Side-chain changes in a minibinder against a SARP family regulator

A methionine on a loop, next to a proline, offers a small nonpolar patch at the center of this binding site. The target is a SARP family transcriptional regulator from Micromonosporaceae, possibly a single domain of it, and the binder is a 92-residue minibinder with two helices. Nothing here is measured in a lab: structures and outcomes alike are computed.

Target sequence: MYEIQLFGPLEVRTRGVRLTGDDFGGVTPRNILALLALHGDLHRSELAELLWPGERAAGRETTVEGQVSLLRRQLDPTGDPGDSVITTCNGGYALVAERVRVDVARFDQLVAAAAKRQGGSALRPLTAAAHLAGRPLLEDVDHAAWAAEARERYRARLVTTLLDAGSHALAIGEPRRALDLADRALRLDPMTERGQAIATAAHAIAGDLVAELAA

Starting binder: GIPALEAKVARLRARASKSKREYEDAKAKEKRIAKKLDAVLKRVGDTDDPEYVAVKAEKDKQHKITYEKKQIYEKHAAEFAEAFEELLRALN

In silico complex, binder last:
Amino acid sequence: MYEIQLFGPLEVRTRGVRLTGDDFGGVTPRNILALLALHGDLHRSELAELLWPGERAAGRETTVEGQVSLLRRQLDPTGDPGDSVITTCNGGYALVAERVRVDVARFDQLVAAAAKRQGGSALRPLTAAAHLAGRPLLEDVDHAAWAAEARERYRARLVTTLLDAGSHALAIGEPRRALDLADRALRLDPMTERGQAIATAAHAIAGDLVAELAA
Amino acid sequence: GIPALEAKVARLRARASKSKREYEDAKAKEKRIAKKLDAVLKRVGDTDDPEYVAVKAEKDKQHKITYEKKQIYEKHAAEFAEAFEELLRALN
Repeated sequence: MYEIQLFGPLEVRTRGVRLTGDDFGGVTPRNILALLALHGDLHRSELAELLWPGERAAGRETTVEGQVSLLRRQLDPTGDPGDSVITTCNGGYALVAERVRVDVARFDQLVAAAAKRQGGSALRPLTAAAHLAGRPLLEDVDHAAWAAEARERYRARLVTTLLDAGSHALAIGEPRRALDLADRALRLDPMTERGQAIATAAHAIAGDLVAELAA
Repeated sequence: GIPALEAKVARLRARASKSKREYEDAKAKEKRIAKKLDAVLKRVGDTDDPEYVAVKAEKDKQHKITYEKKQIYEKHAAEFAEAFEELLRALN
């Protein structure tokens, strides 16, 4: 089982070992792993274009093949290359789904699970999703359009998650919890009108309770 | 007082909303130029081709505009966020 962290720096936990930084064999193999974890499967031409956008160097796809070979060894140095967690399929590569757990996929699953629920039963999966997203996505990946796009996508999903959780917290009479959730959303997107409304409502409810107790 | 702070928040919200729209418009234009540049490169296959060079210059110019709009928006958003937080504290 490979546990892959994308919220924060890229990390892999497997067989009691933690792989980070240069443990993947360099920037390119690390970026390939992040791309496969984000997208599930990618053709080698897609990988090459994401890694080196607009470059027309001959042999880009052969370079990808070599970098995947290096990545496979780094993920399982003593294992059989034919039994790698990275499989070759349809001219490309994929992670063997039953052998990986990716935090962004779990985040999406928790958000989806909450969509059919209300109140406290929705709040639990939304809170768990928000906890997974505690650190910025791909914190250790520099200057890559695919990483910037993914960061923007998951930041927007996290804002929605926090505001959904805040609405549920208000609905069950927990204004301080709603305020904490809305405040976090507002730090990510100060202009969200929904976040401003939840924070304002939560403050009004909490302030009324304090004023009543002081009287 | 609270009415003065509410007025300040409203002004800062409006300014930040305007700069956000301008930044998002600039970002969308840059994305379109980037797609155009990629299409040109796939067709001509040479980064020294005059058509590629011209579109690259267009993209670089737009990138500078997008960056400047981002900086303005981020400053306006931070000022709004500070004023909004101050208003919330004053309502307690």

In the starting model, binder residues Ala16, Tyr73 and Phe80 surround that methionine, target Met191. Binder Arg13 hydrogen bonds to target Gln196, and the end of helix 2 lies against the target's helices. Each design is made from the best one so far, called the parent, and compared with it.

Design 1. The short version for Lys56Asp: likely much worse binding. Binder Lys56, in helix 2, has no steady partner on the target, yet with aspartate there the binder cannot be placed reliably. The contacts do not explain this. Aspartate reverses the charge and is a poor helix former, so the damage may lie within the binder itself. The starting design remains the parent.

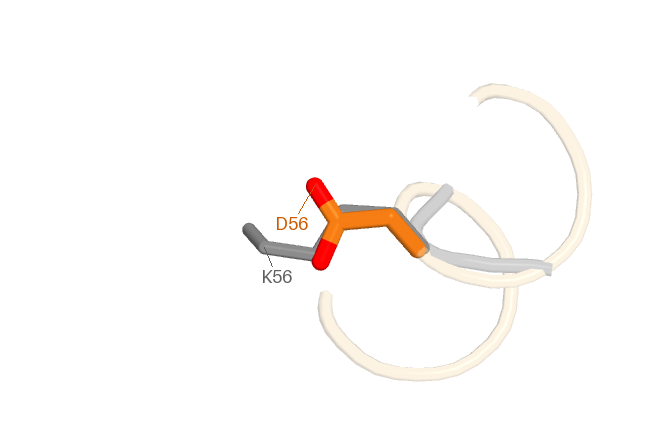
Lys56Asp laid onto the parent's pose, with the old side chain gray and the new one orange; target residues, blue in close-ups, are too distant to appear here. In every panel, a dashed line is a polar contact in that particular model; some don't hold up in repeat predictions, and the text doesn't count them.

Design 2. The way I see it, Lys42Asp is a non-event for predicted binding. In helix 1, binder Lys42 only grazes target Arg56, whereas aspartate forms a salt bridge with it. Pairing opposite charges looks attractive, but both groups must shed some water to meet, which may cancel the benefit. The mutation is not kept.

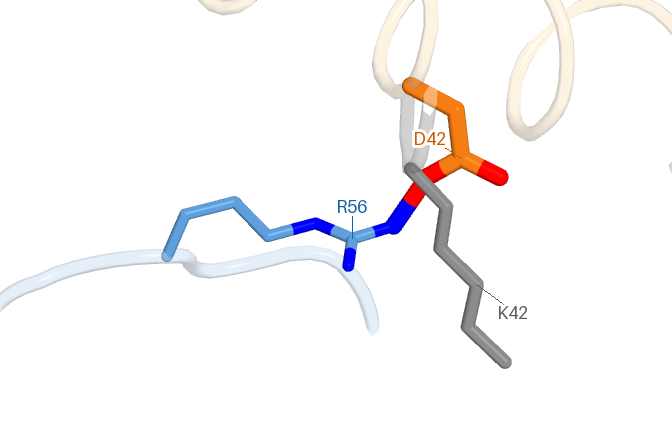
Binder mutation Lys42Asp beside target Arg56.

Design 3. Built from the same parent, the Lys42His variant is predicted to bind about equally well. Histidine gives up the light touch on target Arg56. Elsewhere, binder Asn92 settles against target His203, and binder Phe84 leaves target Leu186. With lysine, aspartate and histidine faring alike, position 42 seems to contribute little, and lysine stays.

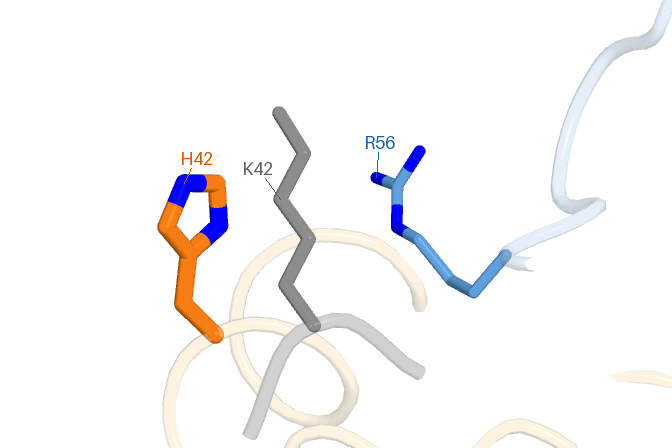
Binder mutation Lys42His with target Arg56.

Design 4. In the presence of Phe80Tyr, modelled binding appears diminished. Binder Phe80, in helix 2, rests against target Pro190, Met191 and Gln196. Tyrosine adds only a hydroxyl, yet the arrangement of the complex becomes uncertain. A plausible reading is that this spot fits a plain nonpolar ring and offers neither room nor a good partner for an added polar group. The parent keeps Phe80.

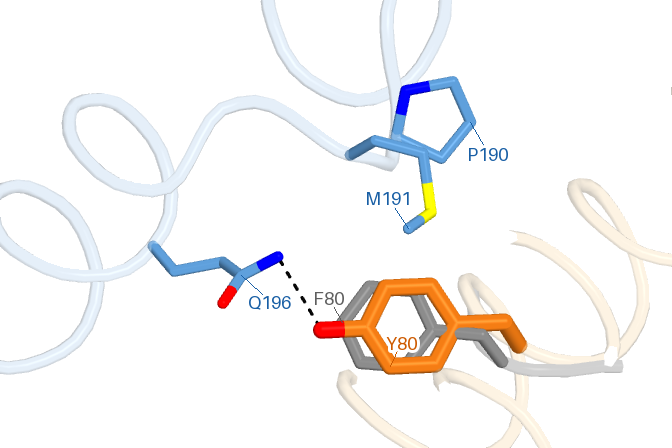
Binder mutation Phe80Tyr among target Pro190, Met191 and Gln196.

Design 5. The short version for Glu85Tyr: likely much better binding. Binder Glu85, in helix 2, makes no lasting contact. Tyrosine hydrogen bonds to target Asp183 and lies against target Leu186, while binder Phe84 trades its contact with Leu186 for one with target Ala199. The gain probably comes from replacing a negative charge near an aspartate with a side chain that can donate a hydrogen bond to it. This design becomes the parent.

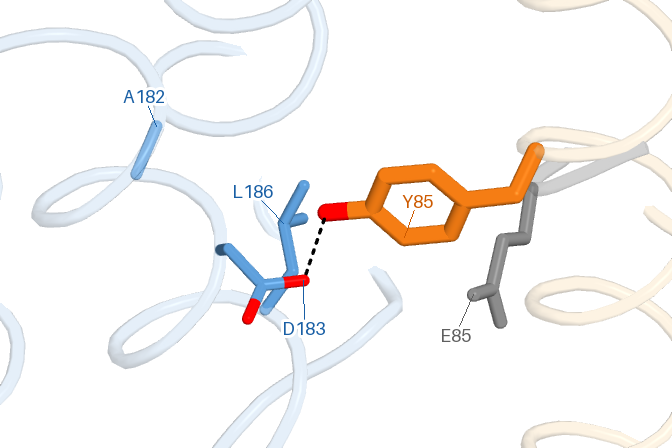
Binder mutation Glu85Tyr with target Ala182, Asp183 and Leu186.

Design 6. As I read it, Leu88Tyr is a large loss for predicted binding. Near the end of helix 2, binder Leu88 nestles against target Ala199, Thr200 and His203. The tyrosine variant yields no trustworthy complex from which to read new contacts. Its long, rigid ring may simply be too big for a surface that suits leucine. Leu88 is retained.

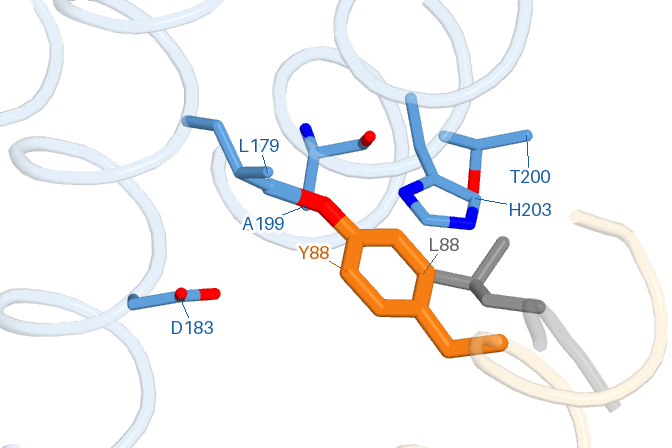
Binder mutation Leu88Tyr with target Leu179, Asp183, Ala199, Thr200 and His203.

Design 7. The Leu41Gln variant, built from the parent, is computed to be neither clearly stronger nor weaker. Binder Leu41, in helix 1, leans on Gly54 and Arg56 in a target loop. Glutamine still touches Gly54 and hydrogen bonds to its backbone, but loses Arg56. This looks like an even trade of packing for a polar contact, and the parent is unchanged.

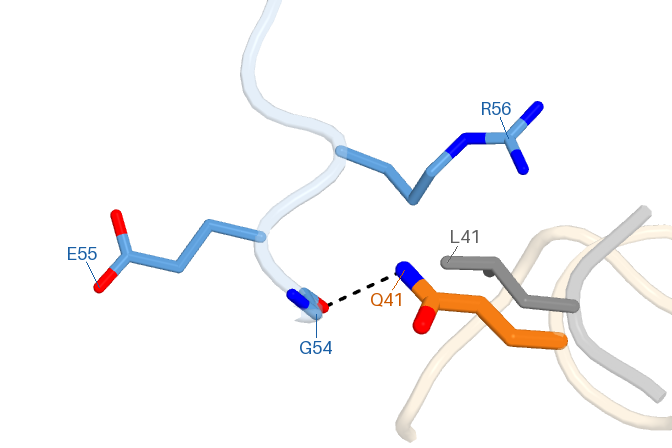
Binder mutation Leu41Gln beside target Gly54, Glu55 and Arg56.

Design 8. With Asp60Glu present, predicted binding appears unaffected. Neither side chain at this helix 2 position holds a contact with the target. The mutation preserves the negative charge and adds one methylene group, so the target presumably sees much the same surface. It is not carried forward.

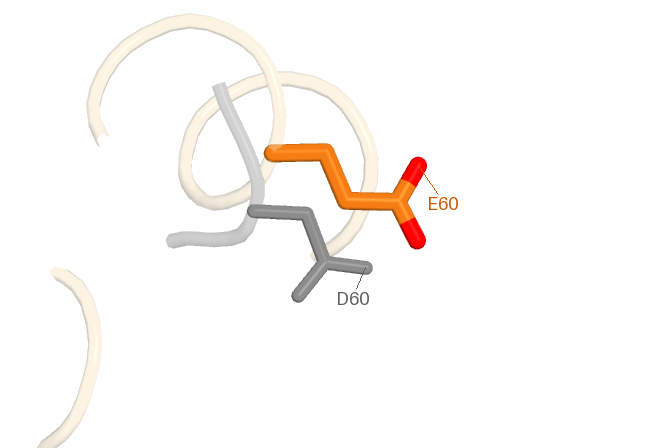
Binder mutation Asp60Glu, with no target residue near enough to draw.

Design 9. In short, Arg13Leu likely binds much worse. Binder Arg13 reaches from helix 1 to hydrogen bond with target Gln196, which binder Phe80 and Phe84 also touch. With leucine, the binder finds no dependable position on the target. Leucine is shorter and its side chain cannot hydrogen bond, suggesting that arginine's reach and polar tip matter here. Arg13 stays.

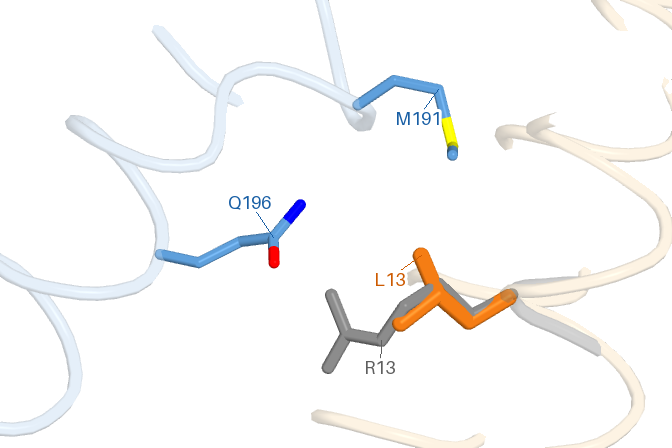
Binder mutation Arg13Leu laid onto the parent's pose, with target Met191 and Gln196.

Design 10. The way I see it, Ala16Gly is a gain for predicted binding. Binder Ala16, in helix 1, sits against target Met191, which glycine only brushes. Meanwhile, binder Lys20 gains a salt bridge to target Asp189, binder Lys27 regains its starting bridge to target Glu152, and binder Tyr85 presses against target Asp183. Glycine usually destabilizes a helix, but removing the methyl group may let this one settle more favorably on the target. This design, carrying Gly16 and Tyr85, is the new parent.

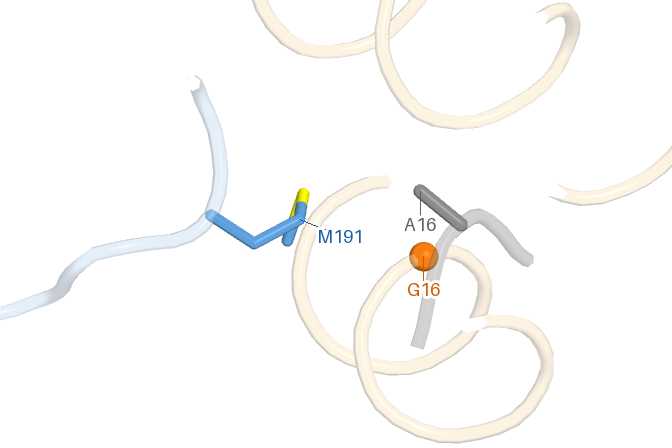
Binder mutation Ala16Gly next to target Met191.

Design 11. Built from that parent, the Tyr85Leu variant is predicted to be the weaker binder by far. Leucine loses the hydrogen bond to target Asp183 and only skims that residue and Leu186. The salt bridges from binder Lys20 and Lys27 also disappear. Binder Ala81 and Phe84 gain packing on target Pro190 and Leu186, respectively, and binder Asp38 no longer sits near the like charge of target Glu49, but these changes do not compensate. A merely nonpolar side chain seems insufficient at 85, and tyrosine stays.

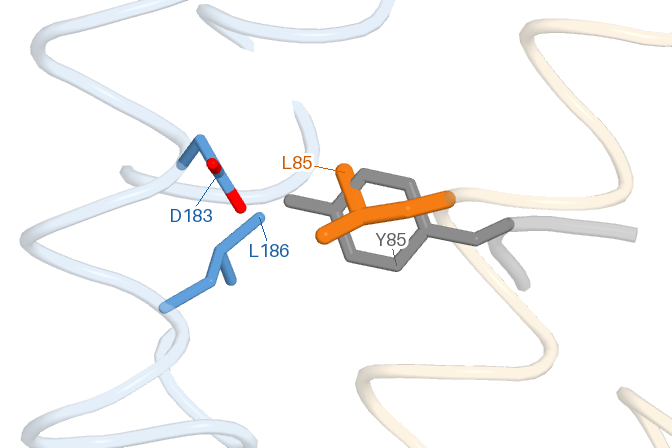
Binder mutation Tyr85Leu with target Asp183 and Leu186.

Design 12. In the presence of Tyr85His, modelled binding appears about the same. Histidine packs less against target Asp183 but preserves the hydrogen bond, and binder Phe84 picks up target Leu186. Tyrosine and histidine both offer a ring bearing a hydrogen bond donor, which glutamate and leucine lack, so that is probably what this position needs. The parent retains Tyr85.

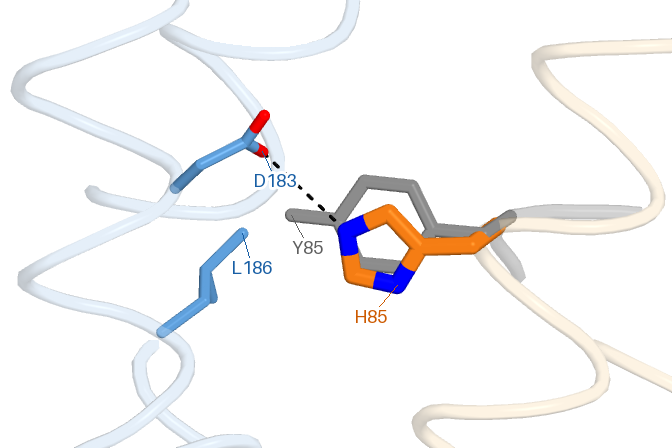
Binder mutation Tyr85His with target Asp183 and Leu186.

Design 13. The short version for Phe80Asn: likely far worse binding. Without the binder's phenyl ring against target Pro190, Met191 and Gln196, no convincing complex emerges. Small, polar asparagine presumably cannot cover that patch. Taken with the tyrosine result, this suggests that both size and nonpolar character count at position 80, which remains phenylalanine.

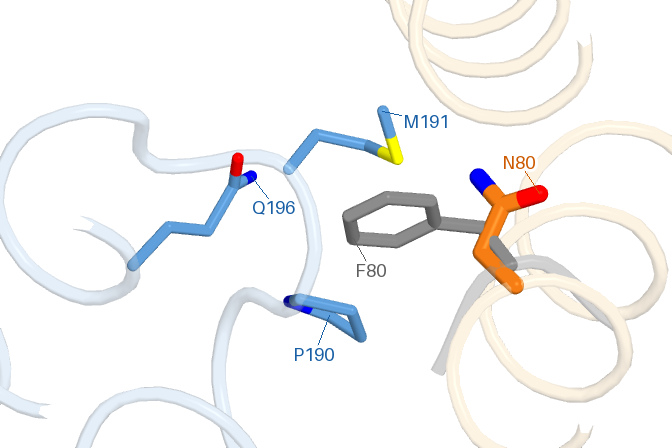
Binder mutation Phe80Asn laid onto the parent's pose, with target Pro190, Met191 and Gln196.

Design 14. To my eye, Tyr73Val is a large loss for computed binding. Binder Tyr73, in helix 2, lies against target Met191, and aromatic rings generally pair well with methionine. With valine, the binder's placement is unresolved. Valine is probably too short to reach the methionine, and its branching near the backbone also suits helices poorly. Tyr73 is kept.

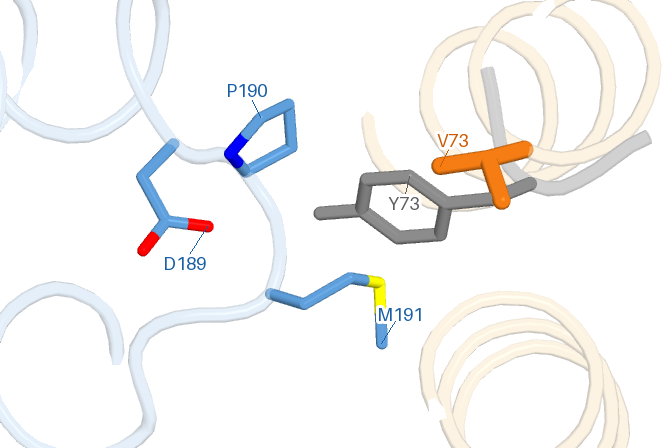
Binder mutation Tyr73Val with target Asp189, Pro190 and Met191.

Design 15. The Ala81Leu variant, built from the parent, is predicted to be the stronger binder. Binder Ala81, in helix 2, makes only glancing contact with target Pro190. Leucine extends to target Leu186 and Arg187 and packs against both. It probably fills space that alanine leaves empty; even a charged residue such as arginine has a hydrocarbon stem that a leucine can rest on. This design becomes the parent.

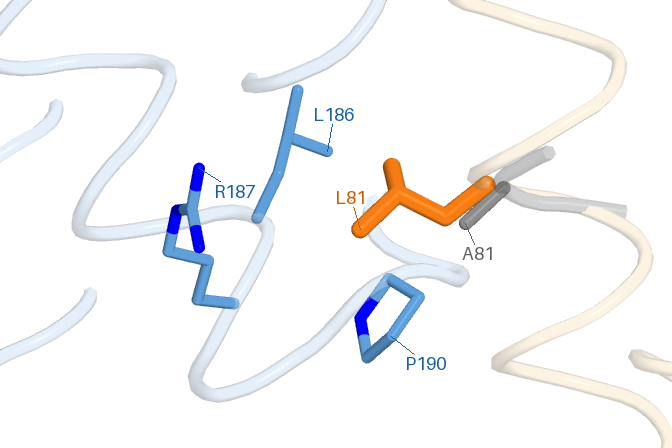
Binder mutation Ala81Leu with target Leu186, Arg187 and Pro190.

Design 16. With Leu41Gln introduced into this newer parent, predicted binding again appears unaffected. Binder Leu41 here touches target Gly54. Glutamine keeps that contact, hydrogen bonds to the Gly54 backbone and reaches target Arg56, while binder Leu88 loses a backbone hydrogen bond to target His203. A similar result in two backgrounds suggests that position 41 accepts either side chain. Leucine stays.

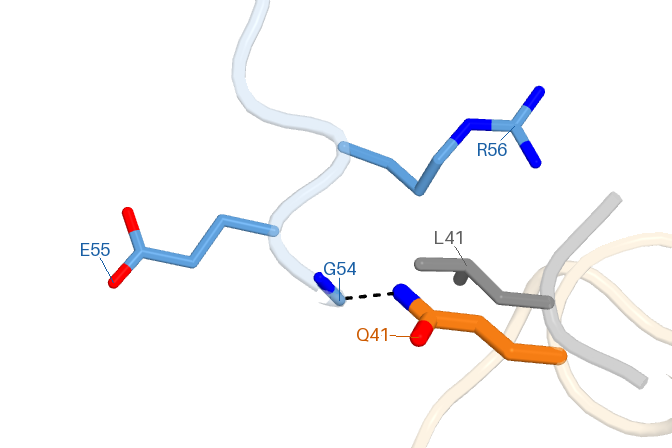
Binder mutation Leu41Gln with target Gly54, Glu55 and Arg56.

The best overall is design 15, which combines Ala16Gly, Ala81Leu and Glu85Tyr. It is predicted to bind far better than the start, and its interface is modelled with confidence.

Final binder: GIPALEAKVARLRARGSKSKREYEDAKAKEKRIAKKLDAVLKRVGDTDDPEYVAVKAEKDKQHKITYEKKQIYEKHAAEFLEAFYELLRALN

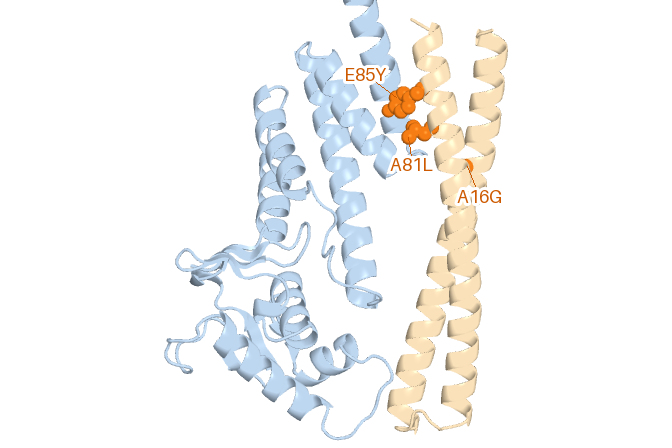
The whole final complex, with the target pale blue, the binder pale orange and the side chains that differ from the start as orange spheres.

What this target wants, according to the predictions, begins with aromatic cover for its Pro190 and Met191 loop, supplied by binder Tyr73 and Phe80, and a long hydrogen bond donor, binder Arg13, for its Gln196. Along the target's helices, the predictions favor leucine at binder position 81 against target Leu186 and Arg187, tyrosine or histidine at 85 to bond with target Asp183, and leucine at 88 against target Ala199, Thr200 and His203. Glycine is favored over alanine at binder position 16. Binder Phe84 and the salt bridges from Lys20 and Lys27 also belong to the modelled interface, though no mutation tests them directly.

The predictions are indifferent to the changes tried at binder positions 41, 42 and 60, even those that add a salt bridge or hydrogen bond. They argue against shrinking the rings at 73 and 80, adding polarity at 80, placing a bulky tyrosine at 88, using glutamate or leucine at 85, and putting leucine at 13. They also disfavor aspartate at 56, although the lysine there has no steady contact with the target.